Engineer: The target is the RibT protein from Fructilactobacillus: MLYRYQKEYEKIVLGILSLSQERSNLEYLKQEIDWYCASDNRNLFIWKDQFNNWAGVIGVETKYDFILLRRITLTPDVNTMFNIFHVLDNLQKIYPDKQIVGTLKNKLIIAKWERNNEQR

The starting design is a minibinder of 94 residues: MSKRLRRALQETMAVMDDFEDQPGYDDLKEAADENGMETFDFALKAIAEALKEAGLNDAGIQAIINIVKKYGGDEPKLYEQLVAQLDIEDAKAN

Structure prediction before any mutation:
């Protein structure tokens, strides 16, 4: 389940990002959070897993005709392709009229997700 | 414009957005360094590969690369120029 970021969740988001293998120093992570909040074209989401734990952070930017997926970070215990695809399904429901496009780093995972959708 | 060319347009814009934004730039630079390339040259290579996968020939790919080099610092103009050129390439494929 995806929830829009609010300032009161900053500590939770920093905790999730710090636990990932992609983490960097906390000041950099805080600057990234502030960067998402600085524009209406950018959105940060928090993901709850099936056990109702805060377990993911998703960052996007609205572009002309697409949504750019900039960050998709799940905590190590739930970082599976199944859960990532579930997150992307939920993200598509938030933006039903726009294609989700990955950054170069995320391109492969988006392609796998799209192929999985074609098989359903 | 075909679905494949529209996707290549979107991927081109995503690469250029990485180049211009701090979080994406750091990741792009790391990948470029791993390939022994300057960051901008690596970005152009990624764009060229996406265009080749979309079915453009070498002349079409070079036309797009020239537009990226010329307008890469001006996102609205870059998008406008890319749409116009990709419409031309789509017409050639039909």
């Amino acid at each position: 389940m995806l929830y829009r970021y609010q300032k009161e969740y900053e500590k939770i988001v920093l905790g999730i990002l710090s636990l990932s293998q992609e983490r960097s120093n906390l000041e950099y992570l805080k600057q990234e959070i502030d960067w998402y909040c600085a524009s209406d074209n950018r959105n940060l989401f928090i993901w709850k897993d099936q056990f109702n734990n805060w377990a993911g952070v998703i960052g996007v930017e609205t572009k002309y005709d697409f949504i750019l997926l900039r960050r998709i970070t799940l905590t190590p215990d739930v970082n599976t392709m199944f859960n990532i695809f579930h997150v992307l399904d939920n993200l598509q429901k938030i933006y039903p009229d726009k294609q989700i496009v990955g950054t170069l780093k995320n391109k492969l995972i988006i392609a796998k997700w799209e192929r999985n959708n074609e098989q359903r | 414009m075909s679905k494949r060319l529209r996707r290549a347009l979107q991927e081109t814009m995503a690469v250029m957005d990485d180049f211009e934004d701090q979080p994406g730039y750091d990741d792009l630079k790391e990948a470029a360094d791993e390939n022994g390339m300057e960051t901008f040259d690596f970005a152009l290579k990624a764009i060229a590969e996406a265009l080749k996968e979309a079915g453009l020939n070498d002349a079409g790919i070079q036309a797009i690369i020239n537009i990226v080099k010329k307008y890469g610092g001006d996102e609205p103009k870059l998008y406008e120029q890319l749409v116009a050129q990709l419409d031309i390439e789509d017409a050639k494929a039909n």

What does the site look like?

Analyst: The structures and binding outcomes are all computational estimates, and none has been measured. The binder's helix 1 lies across target Phe66, Leu68, Val101 and Thr103, forming salt bridges with target Lys63, Asp65, Arg70, Lys107 and Glu114. Helix 3 meets target Leu104, and helix 5 meets target Lys63 and Tyr64.

Engineer: Call the best design so far the template. Does N94D loosen its hold on the target?

Analyst: No, the predicted hold is about the same, so the template stays. Position 94 is the binder's last residue, and neither asparagine nor aspartate makes a lasting contact with the target there.

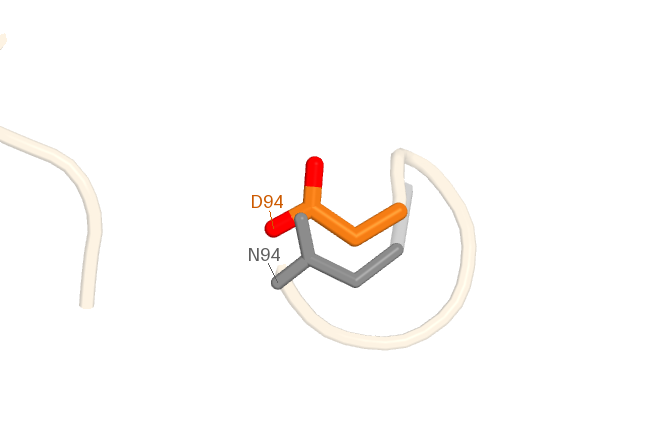
N94D is shown with no target residue near enough to draw, in a scheme that makes old side chains gray, new ones orange and target residues blue. Dashes in these pictures mark polar contacts in a single prediction; the text counts only contacts that most of the models share.

Engineer: Is the R6Y variant better, worse or the same as the template?

Analyst: Worse, by prediction. Arg6 on binder helix 1 forms a salt bridge with target Asp65, which a neutral tyrosine cannot do. That loss is a plausible cause, but the variant has no reliably modelled position on the target, so its contacts are unknown.

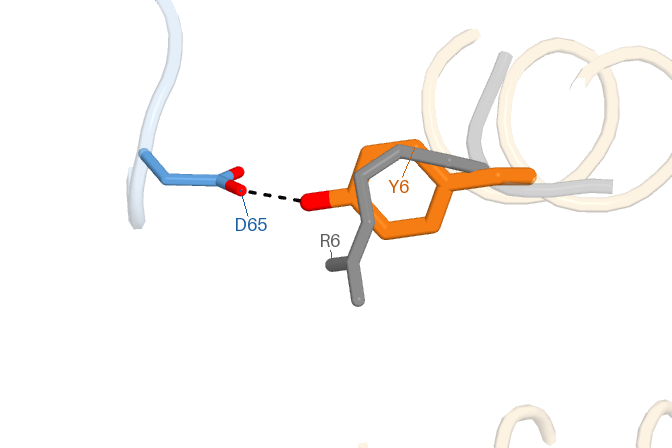
R6Y is shown with target Asp65.

Engineer: Suppose I introduce Y79R. What happens to binding?

Analyst: Predicted binding decreases. Tyr79 on binder helix 5 rests against target Tyr64, and arginine may be a poor substitute for that aromatic pairing. The new complex is too uncertain to show what the arginine does.

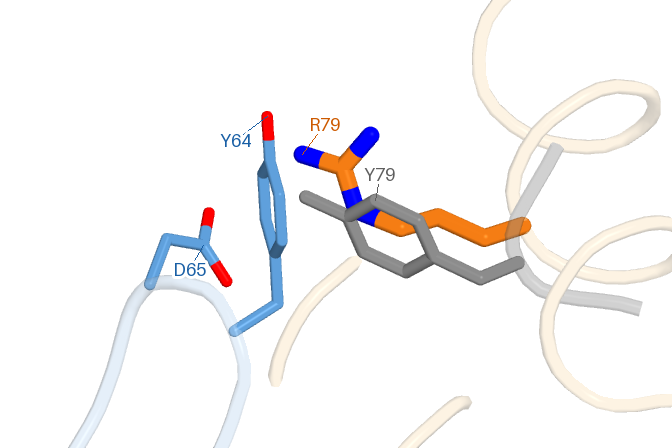
Y79R is shown with target Tyr64 and Asp65.

Engineer: Should I prioritize D21N when choosing which binders to make?

Analyst: Yes, predicted binding rises, and this variant becomes the template. Asp21, in the loop after binder helix 1, lies against target Trp35 and pairs with target Arg70, but is also close to the negative target Glu61. Asn21 only grazes Arg70. Removing the repulsion with a neutral side chain of similar size seems to be worth more than the salt bridge.

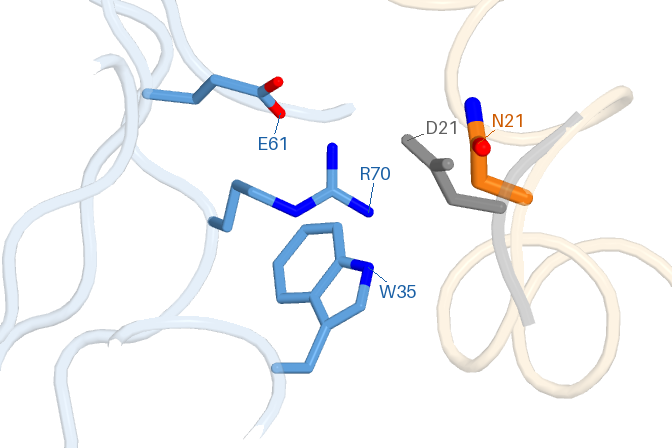
D21N is shown with target Trp35, Glu61 and Arg70.

Engineer: I need a binder at least as good as the template. Does E30D clear that bar?

Analyst: Yes, it is predicted to match the template, though it doesn't replace it. Glu30 on binder helix 2 has no stable target contact, and the shorter aspartate, with the same charge, only brushes target Arg23.

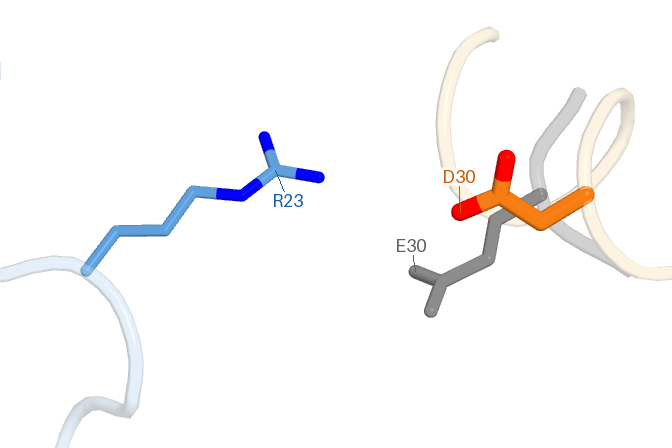
E30D is shown with target Arg23.

Engineer: Does P23A weaken the hold on the target?

Analyst: No, the computed hold is essentially unaffected, and the template keeps its proline. Pro23 on binder helix 2 makes only glancing contact with target Tyr28. Alanine has no regular contact, but there seems little to lose.

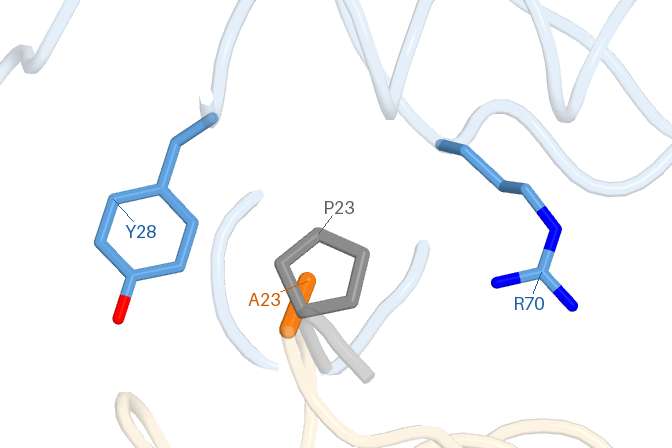
P23A is shown with target Tyr28 and Arg70.

Engineer: How does D18Q compare with the template: better, worse or the same?

Analyst: Far better in predicted binding, so it joins D21N in the template. On binder helix 1, both Asp18 and Gln18 sit against target Thr103 and hydrogen-bond to the backbone of target Leu104. What is new is that binder Val15 meets Leu104. A neutral amide is generally cheaper to bury than a carboxylate and may let the helix settle against this uncharged patch, though the contacts alone hardly explain so large a gain.

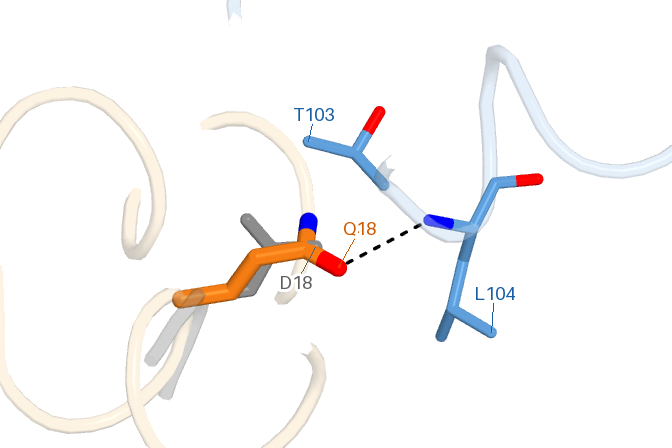
D18Q is shown with target Thr103 and Leu104.

Engineer: What happens to binding if I introduce P76A?

Analyst: It is expected to decrease. Pro76 on binder helix 5 lightly touches target Tyr64, and alanine makes no consistent contact. So faint a contact explains little; the rigid proline may instead help position its neighbors.

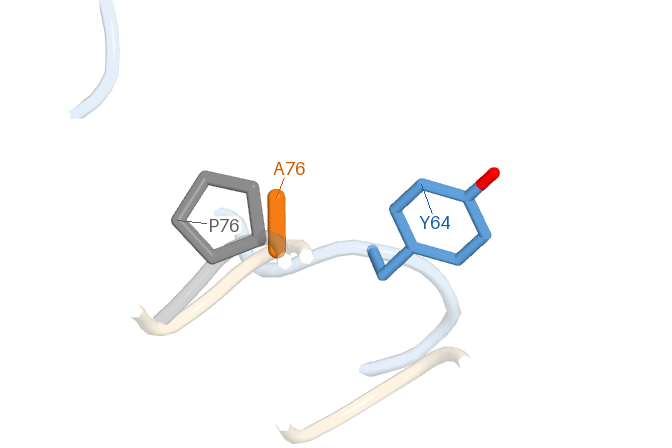
P76A is shown with target Tyr64.

Engineer: Does E75Y deserve priority?

Analyst: Not particularly, since modelled binding is about unchanged, and the template keeps Glu75. This helix 5 glutamate forms a salt bridge with target Lys63, and both hydrogen-bonds to and lies against target Tyr64. Tyrosine gives up the polar bonds but leans on both residues, while binder Phe42 gains contact with target Leu104. Packing may compensate for the lost bonds.

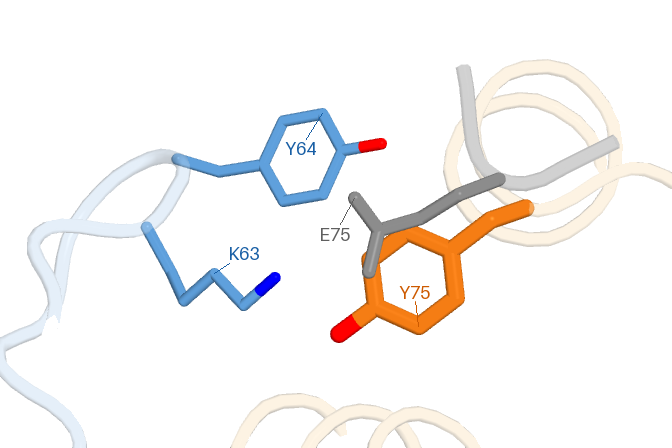
E75Y is shown with target Lys63 and Tyr64.

Engineer: Is F42M at least as good as the template?

Analyst: No, it is predicted to fall short. At this position on binder helix 3, either side chain just skims target Leu104. Elsewhere, binder Asp27 gains hydrogen bonds to target Thr103 and the backbone of target Lys105, but binder Val15 loses Leu104. The phenylalanine ring may support a hydrophobic fit that matters more than those new bonds.

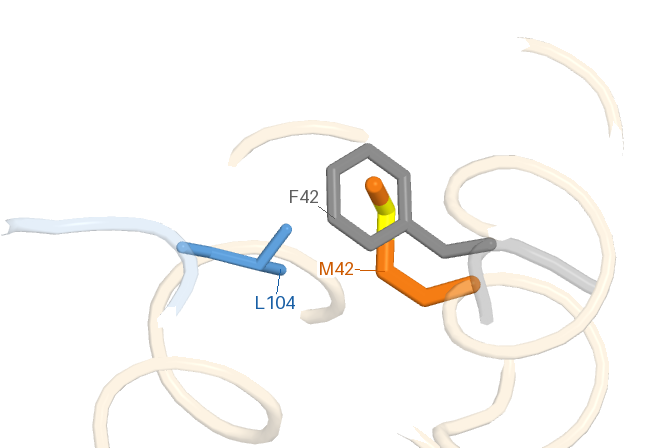
F42M is shown with target Leu104.

Engineer: On the template carrying D21N+D18Q, does Y79R reduce the hold?

Analyst: Yes, the predicted hold is reduced. Binder Arg79 still lies against target Tyr64 and adds a salt bridge with target Asp65, but binder Glu75 loses a hydrogen bond to Tyr64. With arginine faring worse in both backgrounds, the aromatic ring probably fits here in a way that an extra charge pair cannot replace.

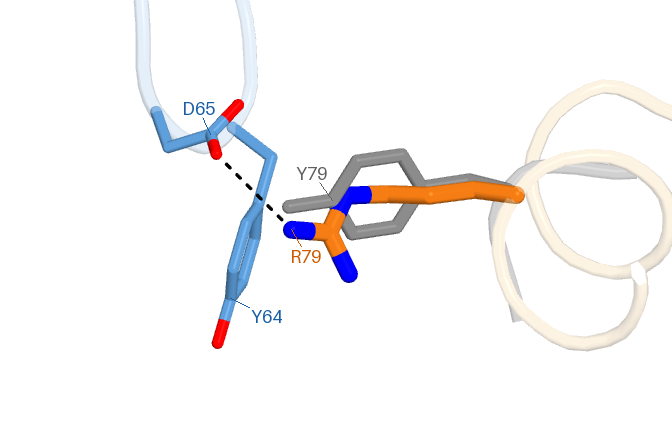
Y79R is shown beside target Tyr64 and Asp65.

Engineer: And is R6Y better, worse or the same on this template?

Analyst: Far worse, as computed. Binder Tyr6 touches target Asp65 and hydrogen-bonds to it, but the salt bridge is gone, as is the hydrogen bond from binder Gln10 to Asp65. A new hydrogen bond between binder Asp26 and target Tyr28 doesn't make up the difference. Both R6Y variants suggest that Asp65 needs a positive partner here.

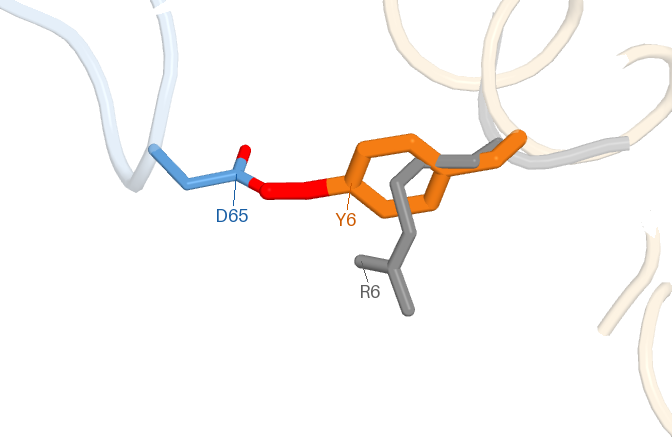
R6Y is shown beside target Asp65.

Engineer: Say I introduce Q10F. What does binding do?

Analyst: It drops in the prediction. Gln10 on binder helix 1 rests on target Phe66 and Val101 and hydrogen-bonds to target Asp65. Phenylalanine touches all of these and target Gln99, but cannot make that bond, and binder Glu75 also loses a hydrogen bond to target Tyr64. Putting a nonpolar ring against a carboxylate is probably costly.

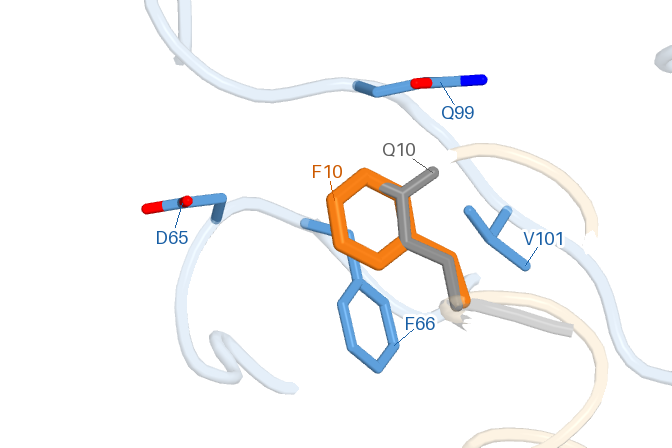
Q10F is shown with target Asp65, Phe66, Gln99 and Val101.

Engineer: Should D17E go high on my list?

Analyst: No, move it down; predicted binding falls. Asp17 on binder helix 1 forms salt bridges with target Lys63 and Arg70 and touches target Leu68, but sits near target Glu61. Glutamate keeps all of this and adds packing against Lys63, while binder Gln10 reaches target Gln99. The contacts show no clear cause, though a longer acid may be harder to accommodate beside Glu61.

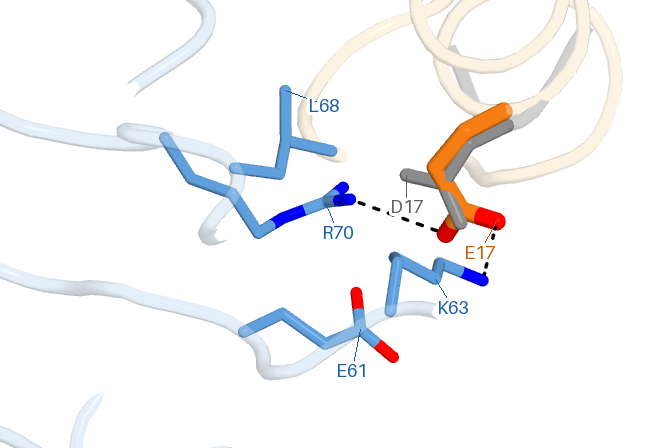
D17E is shown with target Glu61, Lys63, Leu68 and Arg70.

Engineer: Does the Q10Y variant reach the bar set by the template?

Analyst: No, its computed binding falls short. Like phenylalanine, tyrosine covers target Asp65, Phe66, Gln99 and Val101 without the glutamine's hydrogen bond. Binder Arg6 also loses its salt bridge with Asp65, and target Tyr64 loses contact with binder Met13 and a hydrogen bond with binder Glu75. A bulky ring here seems to unsettle its neighbors.

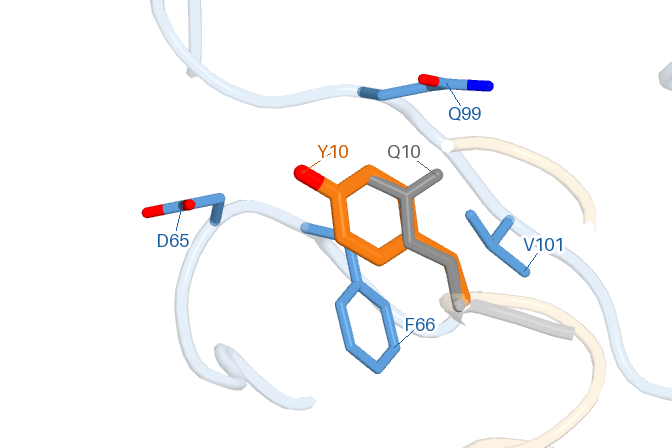
Q10Y is shown with target Asp65, Phe66, Gln99 and Val101.

Engineer: Does R7V loosen the binder's grip?

Analyst: Yes, the modelled grip is weaker. Arg7 on binder helix 1 forms a salt bridge with target Glu114. Valine, short and uncharged, finds no steady partner, so the missing charge pair is the likely cause.

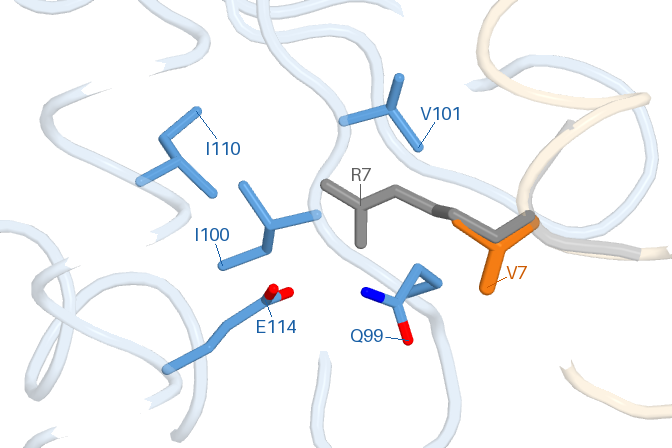
R7V is shown with target Gln99, Ile100, Val101, Ile110 and Glu114.

Engineer: Is D17A better than the template, worse or the same?

Analyst: Far better by prediction, and it is carried into the template. Binder Ala17 gives up the aspartate's salt bridges and its contact with target Leu68, and its backbone hydrogen-bonds to target Arg70. Binder Glu20 takes over the pairing with target Lys63, and binder Gln10 gains target Gln99. Together with D17E, this suggests that an acid at position 17 costs more beside target Glu61 than it earns. Glu20 now lies near Glu61 too, so relief of repulsion may be only part of the reason.

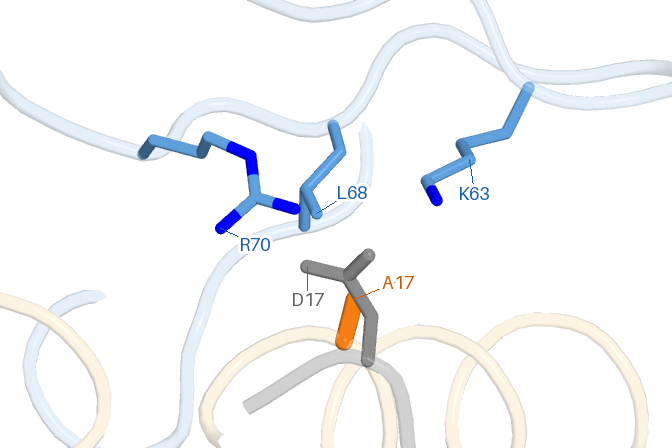
D17A is shown with target Lys63, Leu68 and Arg70.

Engineer: If I add A50M, what happens to binding?

Analyst: Predicted binding stays put, and so does the template. Ala50 on binder helix 3 scarcely reaches target Lys107. The longer methionine lies against it, but binder Gln10 loses target Gln99, and the effects may cancel.

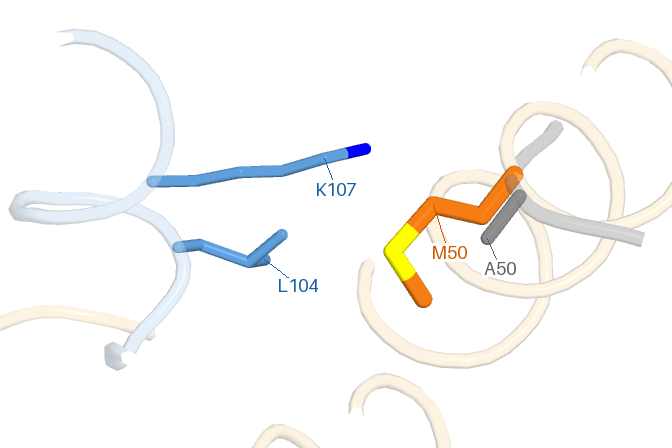
A50M is shown with target Leu104 and Lys107.

Engineer: Which design is best overall?

Analyst: The one carrying D17A+D18Q+D21N, which is predicted to bind far better than the start: MSKRLRRALQETMAVMAQFENQPGYDDLKEAADENGMETFDFALKAIAEALKEAGLNDAGIQAIINIVKKYGGDEPKLYEQLVAQLDIEDAKAN

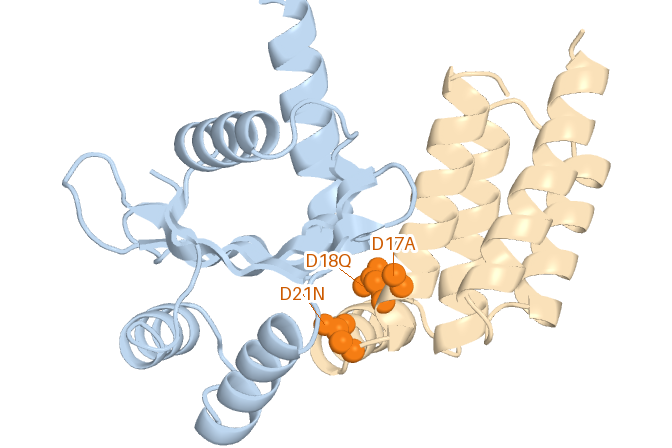
The whole final complex is shown with the target in pale blue, the binder in pale orange and the side chains of D17A+D18Q+D21N as orange spheres.

Engineer: So what does this target want from a binder?

Analyst: The predictions favor neutral residues around the end of binder helix 1. That means a small alanine at 17, glutamine at 18 against target Thr103 and Leu104, and asparagine at 21, which in the final complex rests on target Trp35 and hydrogen-bonds to target Arg70. Binder Glu20 then supplies the salt bridges to target Lys63 and Arg70.

Earlier in that helix, they favor arginines at 6 and 7, facing target Asp65 and Glu114, and a glutamine at 10 that can both pack and hydrogen-bond. They also favor keeping binder Phe42 near target Leu104, and binder Pro76 and Tyr79 near target Tyr64. Binder positions 23, 30, 50, 75 and 94 tolerate the changes tried, with no clear predicted gain.

They argue against acids at binder positions 17, 18 and 21, aromatic rings at 6 and 10, and arginine at 79. A salt bridge is not enough to justify a residue here, especially when it brings a like charge close or replaces an aromatic contact.